Mutating a nanobody against ribosome-binding factor A

The target is ribosome-binding factor A from Gammaproteobacteria: MPRDYPRTRRVGEQIQRELAMLVREQIKDPRLGMTTVSAVQVSRDFSHAKVYVTVLGEPEVQRQSLQVLRRAAGFLRHELGRRMLIRTVPELHFVYDESIERGSRLSDLIEQAVTEDKARHRD

The starting binder is a nanobody, numbered sequentially along its chain: EVQLVESGGGLVQPGGSLRLSCAASGRTFSLYIMAWYRQAPGKGRELVAGIWSDGSTAYADSVKGRFTISRDNAKNTLYLQMNSLRPEDTAVYYCAARWDPSAGHGYPGGGGKVYWGQGTLVTVSS

Structure prediction before any mutation:
């Protein structure tokens, strides 16, 4: 890596990967649409994590999926703790990723941005 | 812009099988979430099956165990293998695509756009 990352960012990226698997594998509610964990932002004291999601589908499917995830937050936090070696497992707060309409990610401020040339894969 | 063209629909007896195809053009297919939706007469459009860019899949409960979604990134083609078909599977089936934010590349403005095909009719009738 070209430079050191903050620990909150490294933990957030690991949580993102683990939650993606947990949501796909462990949430059996049929109201849950195709949900993608697009980013996780961990608080400085690691007590809270804001989990940004997108859902493929109409607005009602998006709303229902978010409700399902929020009801499952405690279960997911517990399962996350079983998969990760961290001292404090943060409380999970699911929010819809509004940046999908703007084509940006919350992590752009810290990490290398995907250039428009590369993002379109013209080569 | 992505163009999607479905094929493979038709009339089939209960218990039969069909394979739907969706040919994608215009963009790199491998970084998209792909999905099959269906719309029965008088009903809203519902998700049947989806596949993320990393190959992970999801299925509606009503088709689980009977339908299989797959993708061939080299051919830019999405498939739906439908087995043990029932009359309630009768619908117009649509292919859909949207940029996959989990691919780790971020996306430019408009990356939330969903592309749809024109649909292919599947009729399951004795």
């Amino acid at each position: 890596m070209p430079r050191d990352y903050p620990r909150t960012r490294r933990v957030g990226e690991q949580i993102q990967r683990e939650l993606a698997m947990l949501v796909r594998e462990q949430i059996k509610d049929p109201r849950l649409g195709m949900t993608t964990v697009s980013a996780v932002q961990v608080s400085r004291d690691f007590s809270h994590a804001k989990v940004y999601v997108t859902v493929l589908g109409e607005p009602e499917v998006q709303r229902q999926s978010l409700q399902v995830l929020r009801r499952a937050a405690g279960f997911l936090r517990h399962e996350l703790g079983r998969r990760m070696l961290i001292r404090t497992v943060p409380e999970l707060h699911f929010v819809y990723d509004e940046s999908i309409e703007r084509g940006s990610r919350l992590s752009d401020l810290i990490e290398q941005a995907v250039t428009e040339d590369k993002a379109r894969h013209r080569d | 812009e992505v163009q999607l063209v479905e094929s493979g629909g038709g009339l089939v007896q209960p218990g039969g099988s069909l394979r739907l195809s969706c040919a994608a053009s215009g963009r790199t297919f491998s970084l998209y979430i792909m999905a099959w939706y269906r719309q029965a007469p008088g009903k809203g459009r519902e998700l049947v099956a989806g596949i993320w860019s990393d190959g992970s899949t999801a299925y509606a409960d009503s088709v689980k165990g009977r339908f299989t979604i797959s993708r061939d990134n080299a051919k830019n083609t999405l498939y739906l293998q439908m087995n043990s078909l029932r009359p309630e599977d009768t619908a117009v089936y649509y292919c859909a695509a949207r940029w996959d934010p989990s691919a780790g590349h971020g996306y430019p403005g408009g990356g939330g756009k969903v592309y749809w095909g024109q649909g292919t009719l599947v009729t399951v009738s004795s």

All structures and binding effects described here are computed, not measured.

1. Problem: In the binder's CDR3, R98 hydrogen-bonds to target T54 and rests against target L56, while Y107 contacts target I100. What does R98->Q + Y107->P do? Solution: The pair is predicted to strengthen binding and gives the new working design. The binder shifts, Q98 keeps the L56 contact without the T54 bond, and P107 has no lasting contact. A shorter, neutral side chain may sit more comfortably beside hydrophobic L56, or proline may stiffen the loop, but their effects cannot be separated.

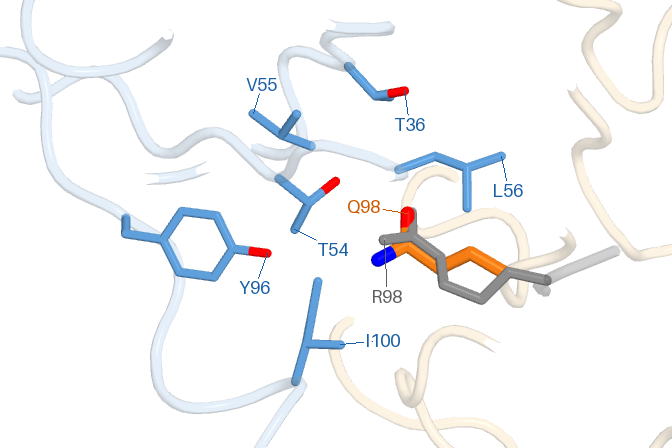
R98->Q is shown with the old side chain in gray, the new one in orange, and target residues including T54, V55 and L56 in blue. Only one of the repeated predictions is pictured each time, with dashes for its possible hydrogen bonds; the description keeps to bonds found in a majority of the models.

2. Problem: Neither T57 in the binder's CDR2 nor G111 in its CDR3 touches the target consistently. How does T57->S + G111->D fare? Solution: Predicted binding is about the same, so the working design stays. The binder repositions and D111 meets target I100. A carboxylate gains little from a hydrocarbon side chain, which may be why the added contact brings no evident benefit.

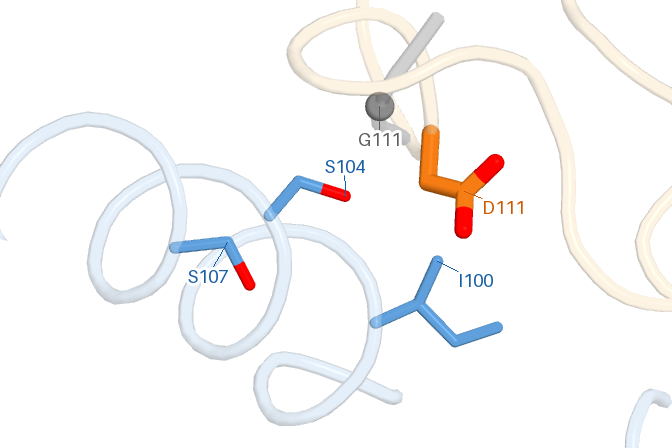
G111->D is shown with target I100, S104 and S107.

3. Problem: In CDR1, binder T28 has no regular target partner, and binder M34 only grazes the target's M34 and L56. What follows from T28->G + M34->L? Solution: The calculation favors the pair, and both mutations join the working design. G28 still has no partner, and L34 grazes the same residues. As the binder moves, its D54 gains a salt bridge to target R24, while its I33 leaves target M34. Any benefit is probably indirect, arising from how CDR1 is shaped and seated.

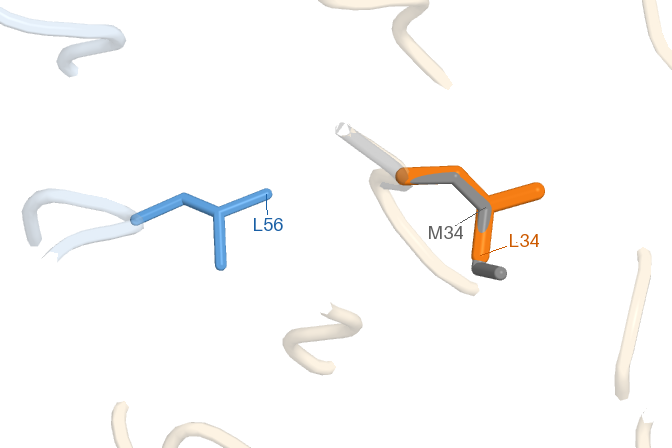
Binder M34->L is shown beside target L56.

4. Problem: Binder R27 in CDR1 makes no persistent contact, while V114 in CDR3 lies against target L56. What is the effect of R27->N + V114->G? Solution: It is predicted to weaken binding and is not kept. G114 hardly reaches L56. Binder I33 and A35 trade L56 for target M34, and binder Y37 leaves target G57 to bond with the backbone of that methionine. Removing the valine side chain plausibly loosens the hydrophobic cluster around L56.

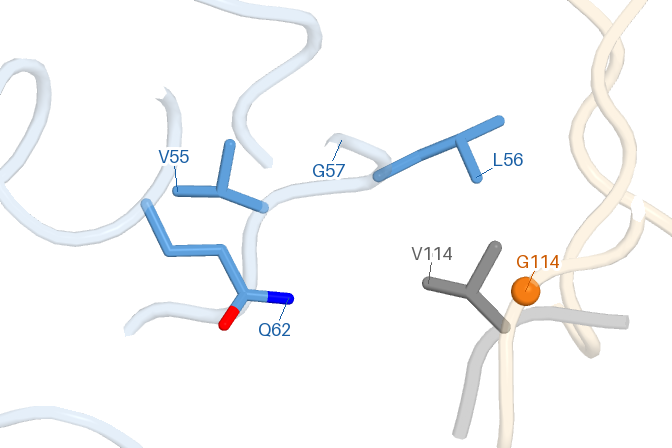
V114->G is shown with target V55, L56, G57 and Q62.

5. Problem: Binder I33 in CDR1 now contacts target T36 and L56, and binder A97 in CDR3 just brushes L56. How does I33->R + A97->F compare? Solution: The calculation has no real preference, and the working design stands. R33 hydrogen-bonds to target T36 and T54 and lies along T54 and L56, while F97 remains marginal. Binder Y37 and L47 find new contacts, but Y37 leaves target G57, binder D54 loses its salt bridge, and binder Q98 loses a bond to the target's V55 backbone. Gains and losses appear to cancel.

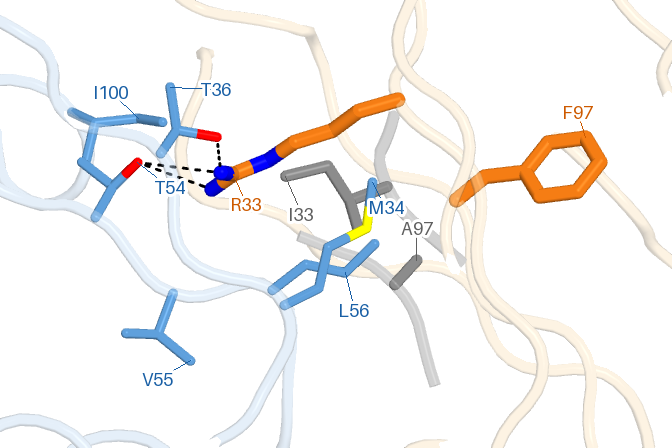
I33->R + A97->F is shown with target residues including T36, T54 and L56.

6. Problem: Binder Q98 bonds to the backbone of target V55 and touches L56, whereas K113, also in CDR3, has no stable contact. What happens with Q98->E + K113->D? Solution: The pair is strongly disfavored by the calculation and is dropped. No reliable binding arrangement emerges, so new contacts cannot be assigned. Glutamate lacks glutamine's hydrogen-bond donor and would put a charge beside L56, a plausible cost, although this trial cannot exclude the charge reversal at 113.

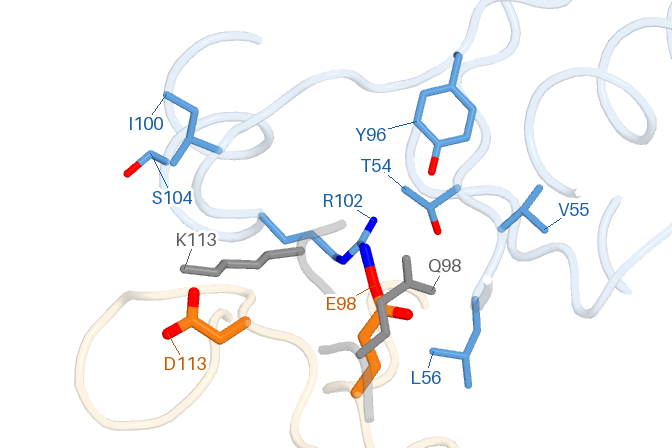
Q98->E + K113->D is shown with target residues including V55, L56, Y96 and R102.

7. Problem: In the binder's CDR3, S102 has no consistent partner and G109 skims target S99. What does S102->Y + G109->Q bring? Solution: Binding is predicted to weaken, leaving the working design in place. Y102 nevertheless lies against target Q16 and S38 and hydrogen-bonds to Q16 and the V37 backbone, while Q109 makes no lasting contact. These contacts do not explain the result. Bulk at 102 or the loss of a flexible glycine might strain the loop.

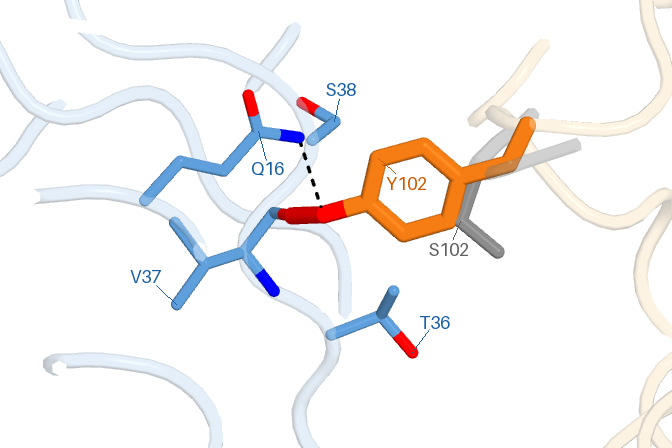
S102->Y is shown with target Q16, T36, V37 and S38.

8. Problem: Binder A35 in CDR1 sits against target L56, and binder G50 in CDR2 lightly touches target M34. How is A35->L + G50->M judged? Solution: It is predicted to weaken binding greatly, and neither mutation is retained. The binder can no longer be placed with confidence. Both mutations enlarge very small residues, so they may fill space that the target's L56 and M34 need.

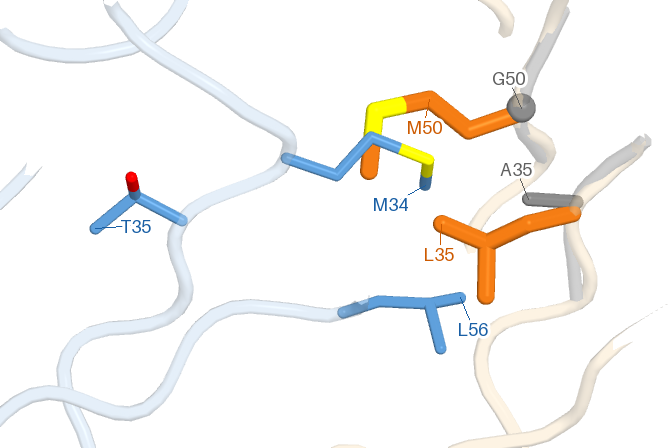
A35->L + G50->M is shown with target M34, T35 and L56.

9. Problem: The binder's CDR2 neighbors G50 and I51 each make only glancing contact with target M34. What comes of G50->F + I51->P? Solution: The calculation heavily disfavors the pair, and the working design is unchanged. There is no dependable model of the complex. Phenylalanine may crowd the interface, as methionine may have in trial 8, but proline also removes a backbone hydrogen-bond donor and could distort the strand leading to binder W52.

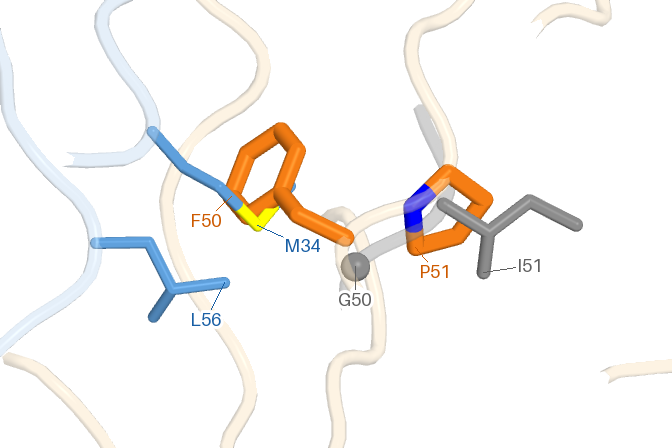
G50->F + I51->P is shown with target M34 and L56.

10. Problem: Binder W52 in CDR2 rests on target R24 and M34 and hydrogen-bonds to T36. Binder G112 in CDR3 grazes target T54, Y96 and I100. What does W52->A + G112->E do? Solution: A large weakening of binding is predicted, so the pair is set aside. The binder's placement becomes uncertain. Alanine supplies neither tryptophan's broad ring nor its hydrogen bond, a likely loss, though a glutamate so near the target could also contribute.

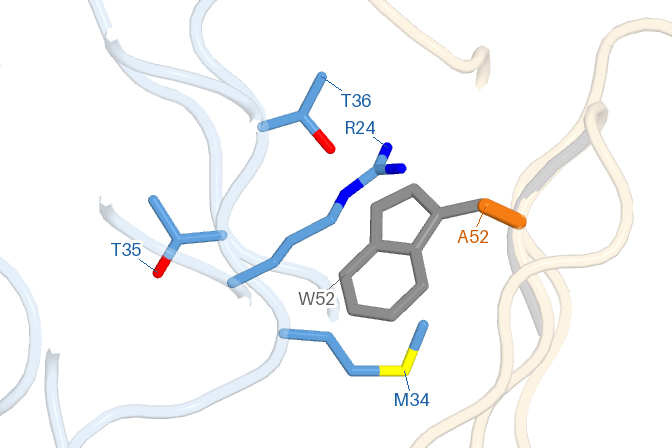
W52->A is shown with target R24, M34, T35 and T36.

11. Problem: Binder P108 and K113 in CDR3 both lack regular contact with the target. How does P108->S + K113->D fare? Solution: Predicted binding is essentially unchanged, and the pair is not adopted. The binder shifts, but neither new residue engages the target. Because D113 is tolerated here, Q98->E becomes the likelier cause of the loss in trial 6.

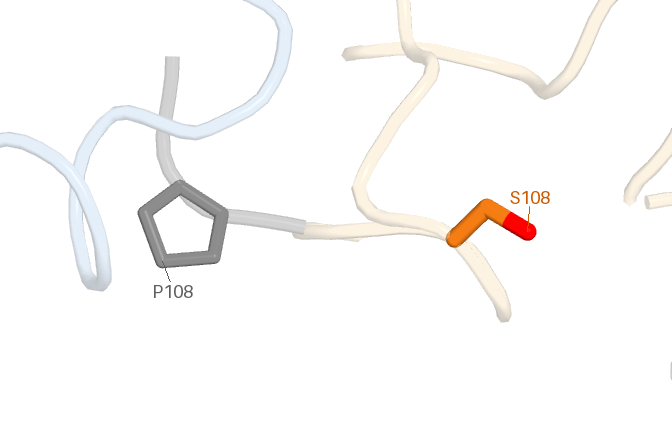
P108->S is shown, with no target residue near enough to draw.

12. Problem: In the binder's CDR1, G28 has no steady partner, while I33 lies against target T36 and L56. What is the result of G28->Y + I33->F? Solution: This variant is sharply disfavored by the calculation and is discarded. It yields no trustworthy bound structure. Size alone at 33 is an unlikely reason, since the long, flexible arginine is tolerated in trial 5. A rigid ring may fit poorly there, or tyrosine at 28 may alter the loop's shape.

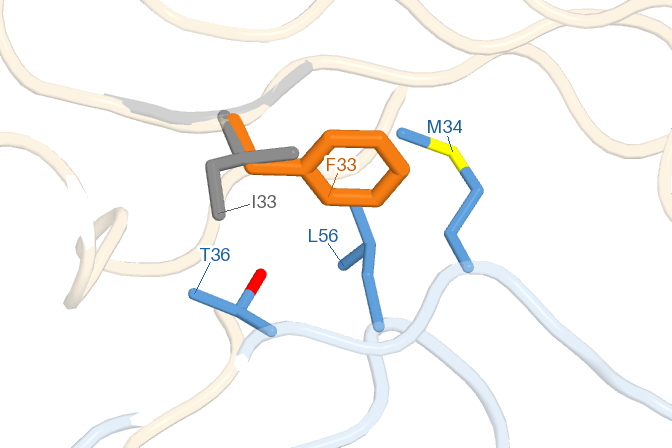
I33->F is shown with target M34, T36 and L56.

13. Problem: Binder L31 in CDR1 makes no sustained contact, and nearby I33 touches target T36 and L56. What follows from L31->S + I33->D? Solution: The calculation rates it about level with the working design, which is retained. S31 remains unengaged, and D33 replaces isoleucine's packing with a hydrogen bond to T36. Binder Q98 gains a bond to target Y96, while binder L47 leaves target M34. Polar contacts seem able to offset the lost packing.

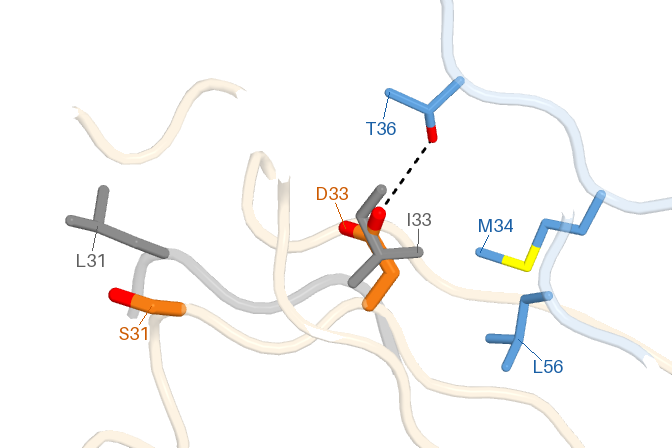
L31->S + I33->D is shown with target M34, T36 and L56.

14. Problem: Binder I33 contacts target T36 and L56, while binder G106 in CDR3 has no consistent partner. How does I33->N + G106->D compare? Solution: The pair is favored by the calculation and enters the working design. N33 hydrogen-bonds to T36, D106 makes no lasting contact, and binder L47 again leaves target M34 as the binder shifts. A neutral amide may provide the T36 bond without the cost of partly burying aspartate's charge, though an indirect effect of D106 remains possible.

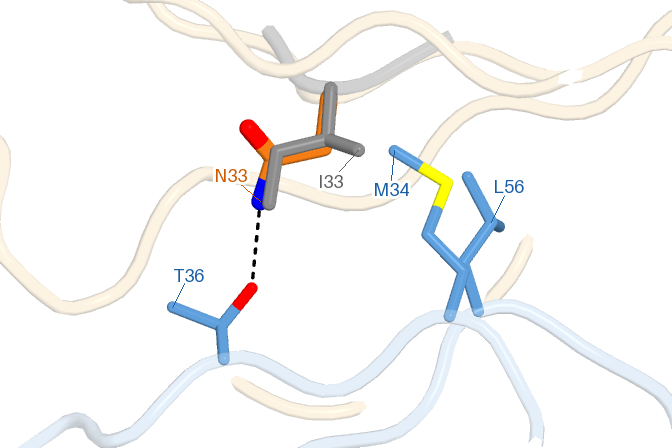
I33->N is shown with target M34, T36 and L56.

15. Problem: Binder N33 hydrogen-bonds to target T36, and binder S102 now brushes target Q16. What does N33->D + S102->L do? Solution: It is predicted to weaken binding and is not carried forward. D33 only grazes target M34, T36 and L56, while L102 settles against T36 and S38. Aspartate does bond to T36 in trial 13, so leucine may be interfering with that bond here. Both trials that enlarge residue 102 are disfavored, although neither isolates it.

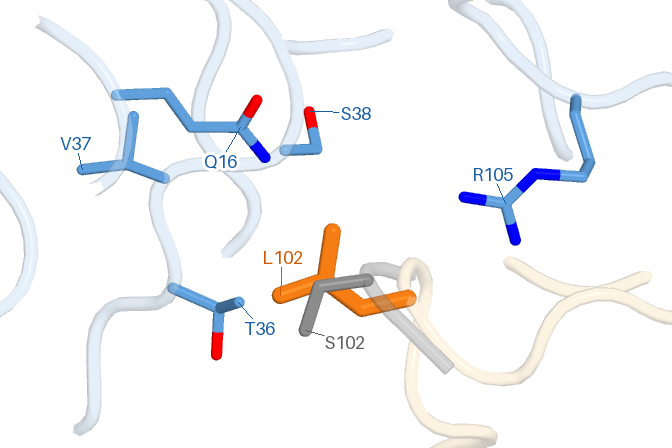
S102->L is shown with target residues including Q16, T36 and S38.

The best design overall carries T28->G + I33->N + M34->L + R98->Q + G106->D + Y107->P, from trials 1, 3 and 14. The calculation favors it over the starting design by a wide margin and models its interface with confidence.

Its sequence is: EVQLVESGGGLVQPGGSLRLSCAASGRGFSLYNLAWYRQAPGKGRELVAGIWSDGSTAYADSVKGRFTISRDNAKNTLYLQMNSLRPEDTAVYYCAAQWDPSAGHDPPGGGGKVYWGQGTLVTVSS

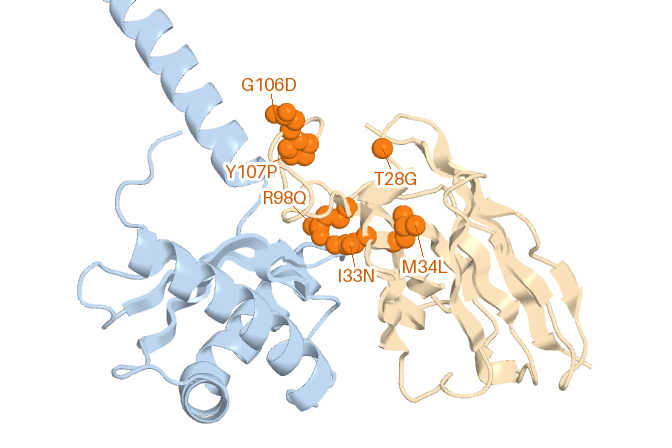
The final complex is shown with the target in pale blue, the binder in pale orange, and side chains that differ from the start as orange spheres.

The predictions favor a binder that surrounds the target's loop residue L56, using a small side chain at binder position 35, an aromatic Y37, a neutral Q98 and a hydrophobic V114. Y37 and Q98 also hydrogen-bond to the target backbone at L56, and Q98 at V55 as well. Further along that loop, the binder's framework residue W116 covers target G57 and E58, and its positively charged R45 forms a salt bridge with E58.

A second patch centers on target R24, M34 and T36. Here the favored binder spans all three with the large, hydrogen-bonding ring of W52, meets the helix residue R24 with acidic D54 and polar S56, and offers the strand residue T36 a small amide, N33. The binder's compact P101 lies across target T36, S38 and T54.

Because every trial pairs two mutations, advice on single positions is an inference. The predictions argue against bulk at binder positions 35, 50 and 102, an aromatic ring at 33, a negative charge at 98, and stripping the side chain from W52 or V114. Extra contacts alone earn no reliable reward, and the calculation tends to favor neutral hydrogen-bonding residues at 33 and 98, with the rest of the cluster around target L56 intact.